# Reviewing a minibinder for 5-hydroxyisourate hydrolase

The target is 5-hydroxyisourate hydrolase from Paenibacillaceae, an enzyme of uric acid breakdown. The site is a surface of strands and adjoining loops, which a 69-residue minibinder covers with its second and third helices and the loop between them.

Target sequence: MSGRLTTHVLDLSRGIPATGLTLQLWKLTDGISKLLCEEVTNNDGRLNAPLLEGREMEAGCYELLFMVGDYYRRADAKASADTQREMSFFLEQIPIRFHIESSMQHYHVPLLVAPGGYSTYRGS

Starting binder sequence: HPGYTRAELRREARRVYREVVRLARRDPRNAQLLEEAEEIYDRVDYEPENIQELFLEGLRNTLRRLRAQ

Predicted structure:
């Protein structure tokens, strides 16, 4: 049975899942980056389907790119109902590069994020 | 962060986490907030102190949401 690649995003600054956060999955082969998909987190801060599963699950070097600046910018606009503010954040994009060594294993790569810092790790 | 030792961060995180669990279990609709708090709490001891402080603030923010319900 093949493994899966999954992720989960928690917004530490609000204590909730990060809903509506855009992320991209890239595969890196011999110095070439290929975009595999772009997804948006659901109300649970997860994706409705794994990023990779079945025959798409291949060993190799990958990068998840999380668009956290756009997420926090949008969240601030909701809090300031009058106008949307143009602002930059310390963390605009968070790249997480990792290896999948076995297409038969589950890889969970969560992001726990605040504007000033983040944590990632291989979860379960 | 000034103001907390590693032992104080652990103790405060445990205190806040226990209250989150107590409140979140009152209503099954909070199961997701409970799961998120469990992830933060299970991971907190593996992080450097400045990230532990962000985790503690995350737990506190979840607690504030539960109390506002």
């Amino acid at each position: 049975m093949s493994g899966r690649l999954t992720t989960h995003v928690l917004d530490l600054s609000r204590g909730i899942p990060a809903t509506g956060l855009t992320l991209q999955l890239w595969k890196l082969t011999d110095g070439i980056s290929k975009l595999l998909c772009e997804e948006v987190t659901n109300n649970d801060g997860r994706l409705n389907a794994p990023l990779l599963e079945g025959r798409e699950m291949e060993a190799g070097c990958y990068e998840l790119l999380f668009m956290v600046g756009d997420y926090y910018r949008r969240a601030d606009a909701k809090a300031s109902a009058d106008t949307q503010r143009e602002m930059s954040f310390f963390l605009e994009q968070i790249p997480i590069r990792f290896h999948i060594e076995s297409s038969m294993q589950h890889y969970h790569v969560p992001l726990l994020v605040a504007p000033g810092g983040y944590s990632t790790y291989r979860g379960s | 962060h000034p103001g907390y030792t590693r032992a104080e961060l652990r103790r405060e995180a445990r205190r806040v986490y226990r209250e989150v669990v107590r409140l979140a279990r009152r209503d099954p609709r909070n199961a997701q907030l409970l799961e998120e708090a469990e992830e933060i709490y299970d991971r907190v001891d593996y992080e450097p102190e400045n990230i532990q402080e962000l985790f503690l603030e995350g737990l506190r923010n979840t607690l504030r949401r539960l109390r506002a319900q």

On the target, L10, L12 and L112 form a hydrophobic centre. H8, S119 and Y121 offer polar side chains, while the stretch from L12 to G15 offers backbone hydrogen bonds. Every structure here is a computed model, and every effect on binding is predicted from those models rather than measured.

## The hydrophobic centre and its surroundings

The first candidate makes the swaps F55->R/T62->S in the starting binder, and predicted affinity falls sharply. Binder F55 lies against target L12, L112 and S119, and T62 hydrogen-bonds to the backbone of target G15. The variant cannot be placed reliably on the target. A charge among leucines is a plausible cause, though the two swaps are not separated.

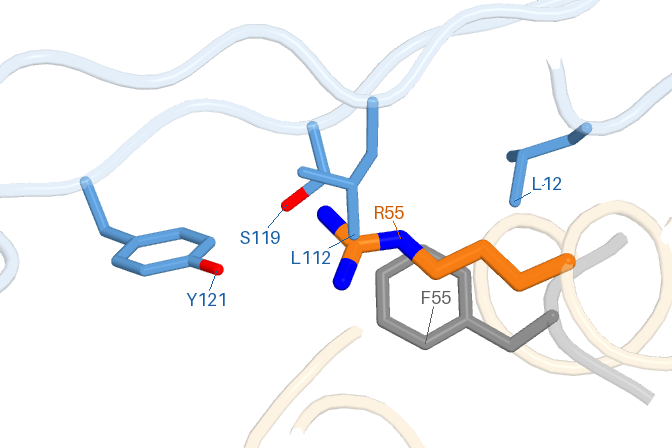
Binder swap F55->R is overlaid on the earlier design's pose, with the old side chain gray, the new one orange and target L12, L112, S119 and Y121 blue. Throughout, dashed lines are the polar contacts of just the one model drawn; the text follows the consensus of the predictions, so the two can differ.

I40->F/E47->L, also made in the starting design, gives a much poorer predicted binder. Binder I40 rests on target L10 and L12, and E47 hydrogen-bonds to target S119. No dependable arrangement emerges after the swaps, perhaps because the ring crowds the leucines, because the loop loses its polar contact, or both.

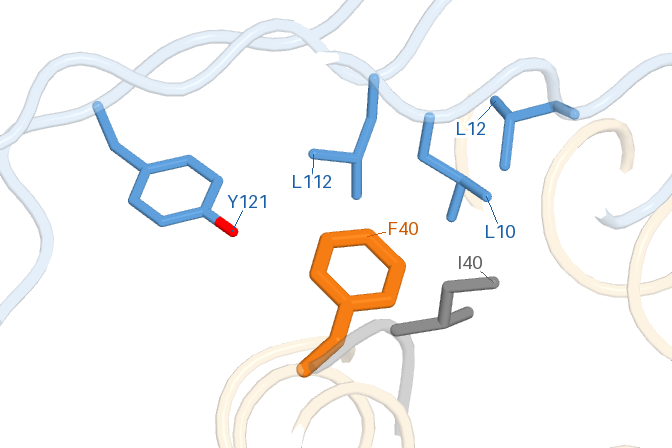
Binder swap I40->F is overlaid on the earlier design's pose beside target L10, L12, L112 and Y121.

With V44->L/R67->E, predicted affinity rises, and this candidate becomes the current lead. Neither binder position keeps steady contact with the target before or after, so the contacts do not explain the gain.

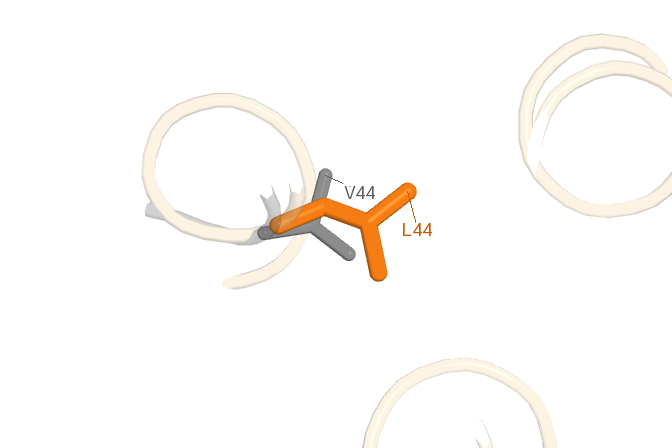
Binder swap V44->L is shown with no target residue near enough to draw.

F55->N, made alone in that lead, lowers predicted affinity steeply. The binder gives up the ring that covers target L12 and L112, and its placement becomes uncertain. This suggests that the patch needs a nonpolar partner, which a small amide cannot supply.

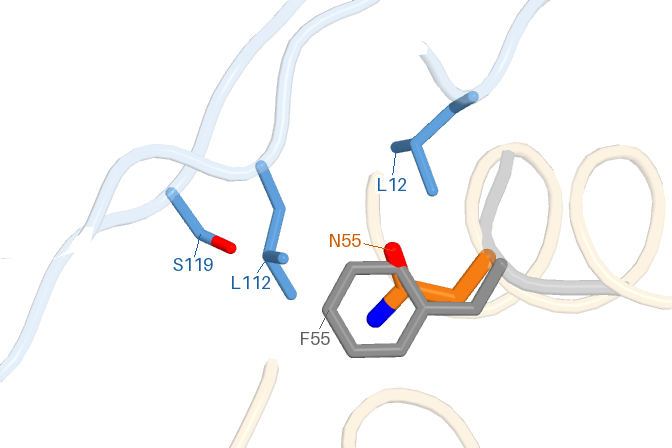
Binder swap F55->N is shown with target L12, L112 and S119.

## The polar side of the site

Swapping E47->L alone makes a far poorer predicted binder than the current lead. Leucine cannot reproduce the glutamate's hydrogen bond to target S119, and the model finds no settled binding mode. The binder's loop therefore seems to help position the helices.

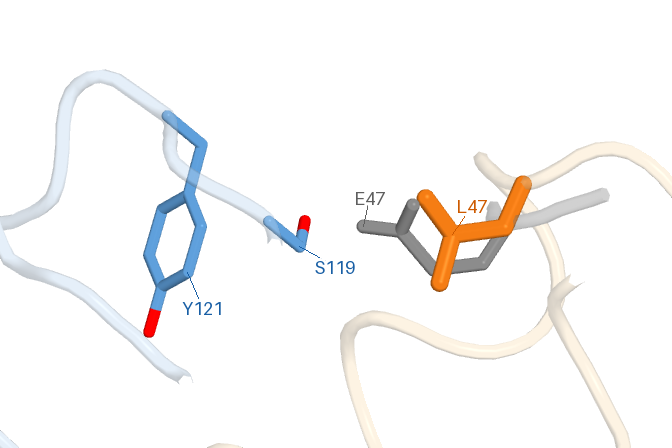
Binder swap E47->L is shown with target S119 and Y121.

Predicted affinity drops heavily with Q32->E/E39->A/E47->M. In the lead, binder Q32 touches target P17 and D44, E39 hydrogen-bonds to target H8 and Y121, and E47 bonds to target S119. The variant has no trustworthy pose. It removes both glutamates' bonding groups and may bring an acid near target D44, and any of these changes could contribute.

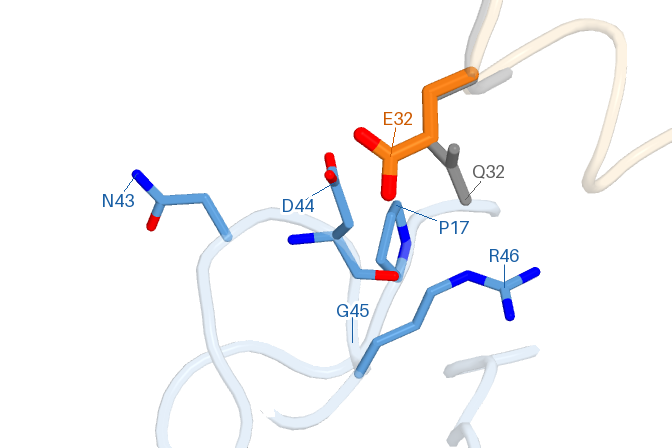
Binder swap Q32->E is overlaid on the earlier design's pose near target P17, D44 and R46.

The single swap E39->N in helix 2 causes a large fall in predicted affinity. Where glutamate hydrogen-bonds to target H8 and Y121, asparagine only grazes them and target L10. Polarity alone is apparently insufficient here, and the position probably needs glutamate's reach, its charge or both.

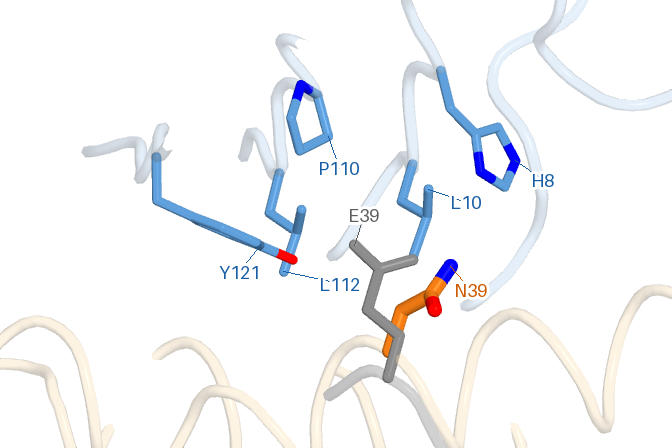
Binder swap E39->N is shown with target H8, L10, P110, L112 and Y121.

I51->W/F55->V, both in helix 3, yields a much poorer predicted binder. Binder I51 only brushes target Y118 and S119, while F55 covers target L12 and L112. The new complex is too uncertain to read. Tryptophan may be too bulky, or valine too short and too unfavorable in a helix.

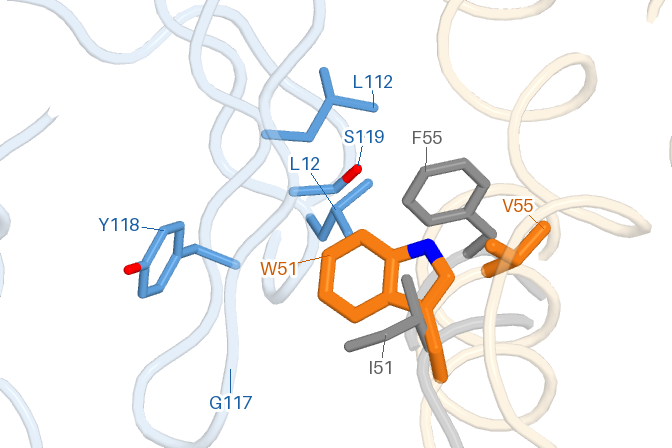
Binder swaps I51->W/F55->V are shown with target L12, L112, G117, Y118 and S119.

## The surface around target L10

The candidate with E36->N is a better predicted binder and becomes the current lead, retaining V44->L/R67->E. In the preceding lead, binder E36 lies against target L10 and P17, whereas asparagine keeps only the L10 contact. No added contact explains the gain, but a neutral amide may cost less to bury beside leucine than a carboxylate does.

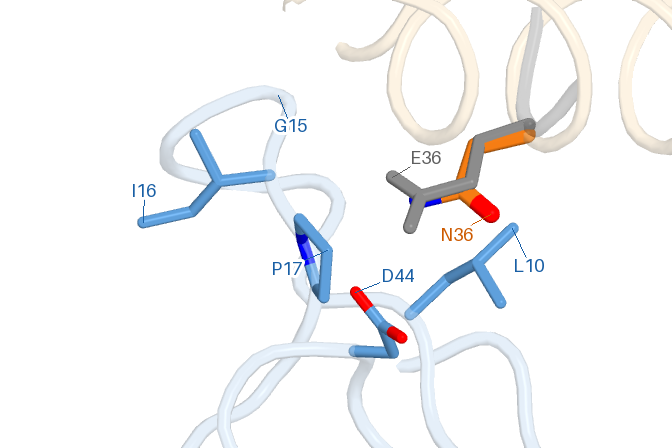
Binder swap E36->N is shown with target L10, G15, I16, P17 and D44.

With E35->F/E39->H, predicted affinity falls far below the new lead's. Binder E35 forms a salt bridge with target R46, while phenylalanine finds no lasting contact. Histidine at binder position 39 leans on target L10 without the hydrogen bonds to H8 and Y121. Elsewhere, binder N36 picks up target P17 and binder L54 leaves target A114. The lost polar interactions are the likeliest cost.

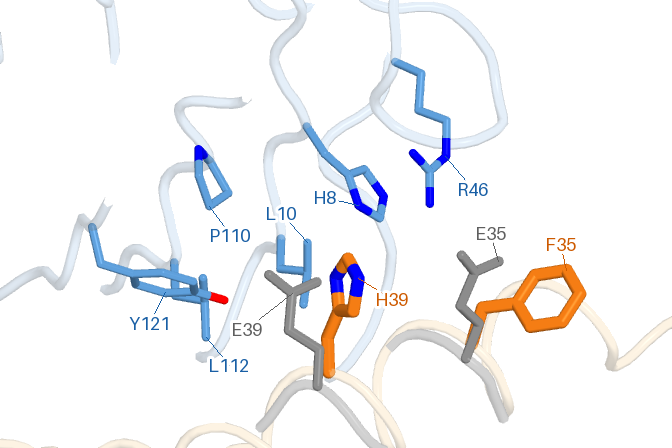
Binder swaps E35->F/E39->H are shown with target H8, L10, R46 and Y121.

E47->N/G58->M produces a far poorer predicted binder. Asparagine preserves the hydrogen bond to target S119. Binder G58 scarcely meets target L12 and G15, but methionine spreads across target L10, L12, G15 and I16. Other contacts appear, including a hydrogen bond from binder N36 to target H8, yet binder L33, I40 and L54 lose target I16, L12 and G117, respectively. Methionine may displace its neighbors as it fills the space, although the charge removed at position 47 could also matter.

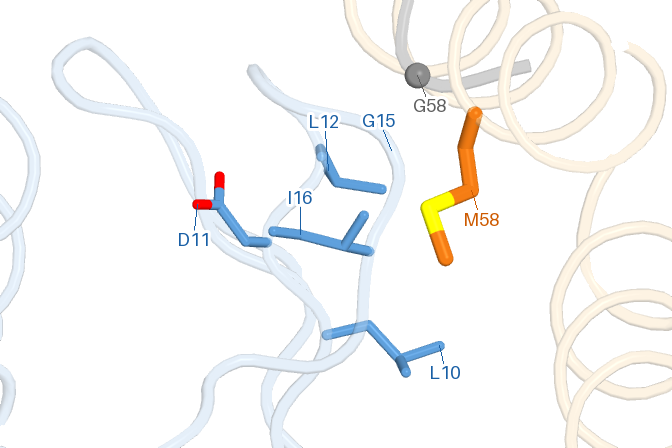
Binder swap G58->M is shown with target L10, D11, L12, G15 and I16.

Combining N36->D/E39->A/L54->E cuts predicted affinity severely. Aspartate still touches target L10, but alanine cannot hydrogen-bond to target H8 or Y121. Binder position 54 keeps target A114 and loses G117. Contacts shift elsewhere too, with binder R43 gaining a bond to target S119 and binder L33 losing target I16. Removing E39 and setting acids against nonpolar surface could both be responsible.

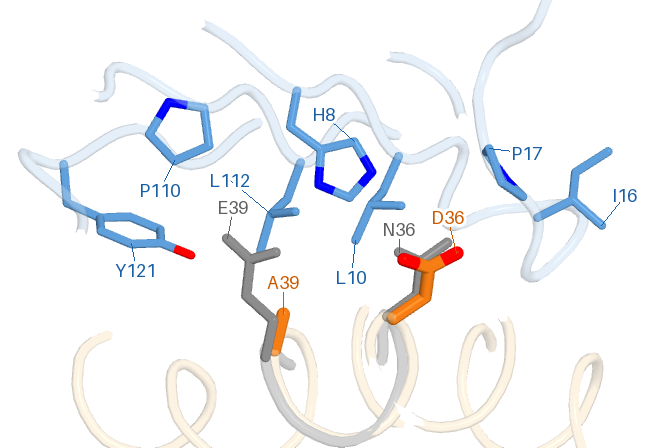
Binder swaps N36->D/E39->A are shown with target H8, L10, P17, L112 and Y121.

## The surface around target L112 and Y121

R43->W in helix 2 makes a poorer predicted binder than the current lead. Both side chains rest against target Y121, so the larger ring gains no new partner, and binder T62 loses its packing against target G15. The contacts explain little, though flexible, charged arginine may suit this polar edge better.

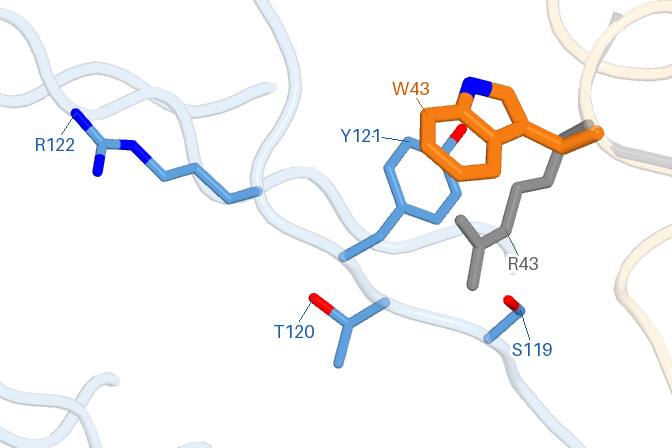
Binder swap R43->W is shown with target S119, T120, Y121 and R122.

Predicted affinity rises with L33->A/E49->K/F55->L, and all three swaps join the current lead. Alanine gives up binder L33's contact with target I16, and position 49 has no steady partner in either form. Leucine at 55 keeps target L12 and L112 but releases S119. Binder E39 and R43 now reach target L112, and R43 hydrogen-bonds to target S119. The smaller side chain at 55 may make room for them.

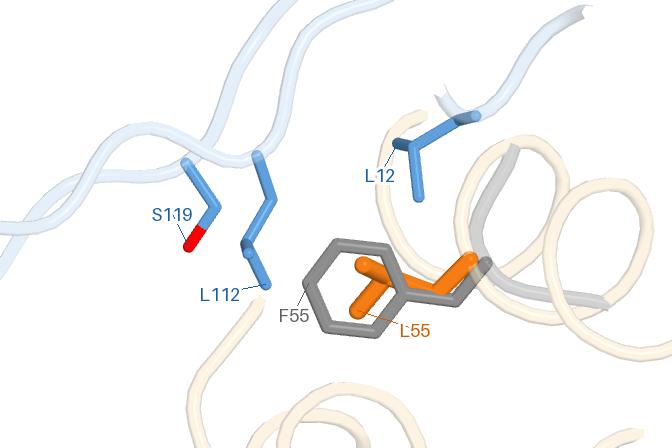
Binder swap F55->L is shown with target L12, L112 and S119.

The candidate carrying R43->K/I51->W is a much poorer predicted binder than this lead. Binder R43 lies against target L112 and Y121 while bonding to S119, and binder I51 skims target G117, Y118 and S119. The variant has no convincing placement. Lysine lacks arginine's flat, hydrogen-bonding guanidinium group, and tryptophan may again be too large, but neither swap is tested alone.

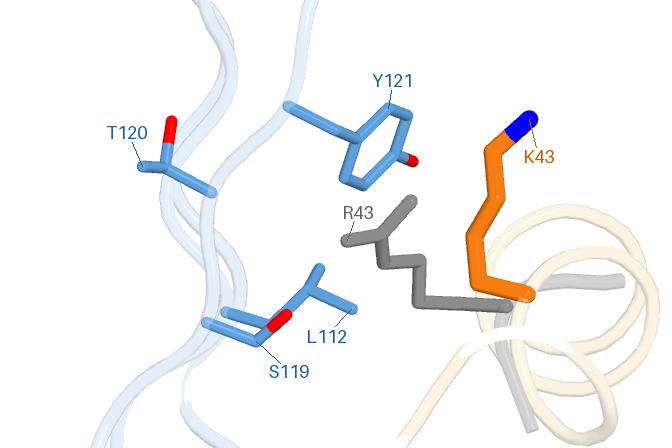
Binder swap R43->K is shown with target L112, S119, T120 and Y121.

With N36->I/L55->K/G58->L, predicted affinity plunges. In the lead, binder N36 meets target L10, L55 covers target L12 and L112, and G58 sits lightly by target L12 and G15. The new contacts cannot be modelled reliably. A charge on the leucine patch and extra bulk at position 58 are both plausible causes, and isoleucine's share is unknown.

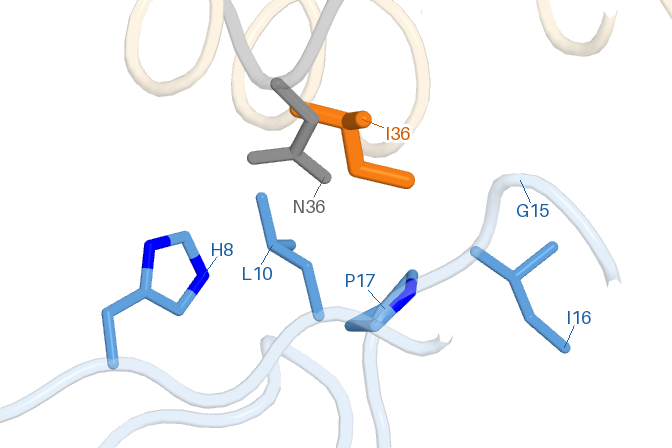
Binder swap N36->I is shown with target H8, L10, G15, I16 and P17.

L55->F restores the original residue at that position, and predicted affinity falls. Phenylalanine touches target S119 again, along with L12 and L112. However, binder E39 and R43 lose target L112, and R43 loses its bond to target S119. This candidate isolates a benefit of leucine and supports the inference that it lets neighboring side chains fit better.

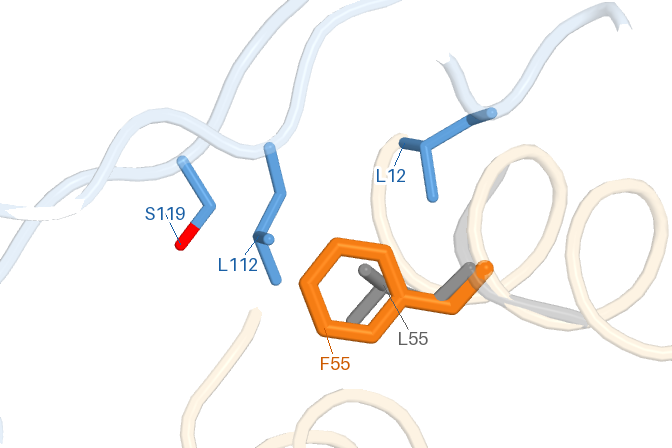
Binder swap L55->F is shown with target L12, L112 and S119.

## The interface as a whole

The best design carries L33->A/E36->N/V44->L/E49->K/F55->L/R67->E. It is a far better predicted binder than the starting design, and its interface is modelled with confidence.

Final binder sequence: HPGYTRAELRREARRVYREVVRLARRDPRNAQALENAEEIYDRLDYEPKNIQELLLEGLRNTLRRLEAQ

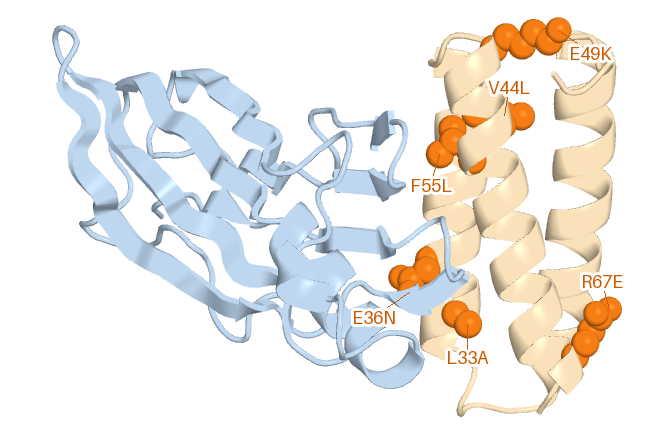
The final complex shows the target in pale blue and the binder in pale orange, with side chains that differ from the start as orange spheres.

The predictions favor medium-sized nonpolar side chains over the target's leucines, with binder I40 on target L10 and L12, and binder L55 on target L12 and L112. Beside them, binder L54 covers target A114 and G117, and asparagine is preferred to glutamate at binder position 36.

On the polar side, they favor binder E39 for target H8 and Y121, and binder R43 and E47 for target S119. Binder N61, T62 and R65 hydrogen-bond to the target backbone from L12 to G15, though no candidate tests any of them alone.

The predictions argue against a polar residue at binder position 55, a shorter side chain at 39, leucine at 47 and tryptophan at 43. Added bulk at 40, 51 or 58 also looks unfavorable, but that evidence comes only from combined swaps.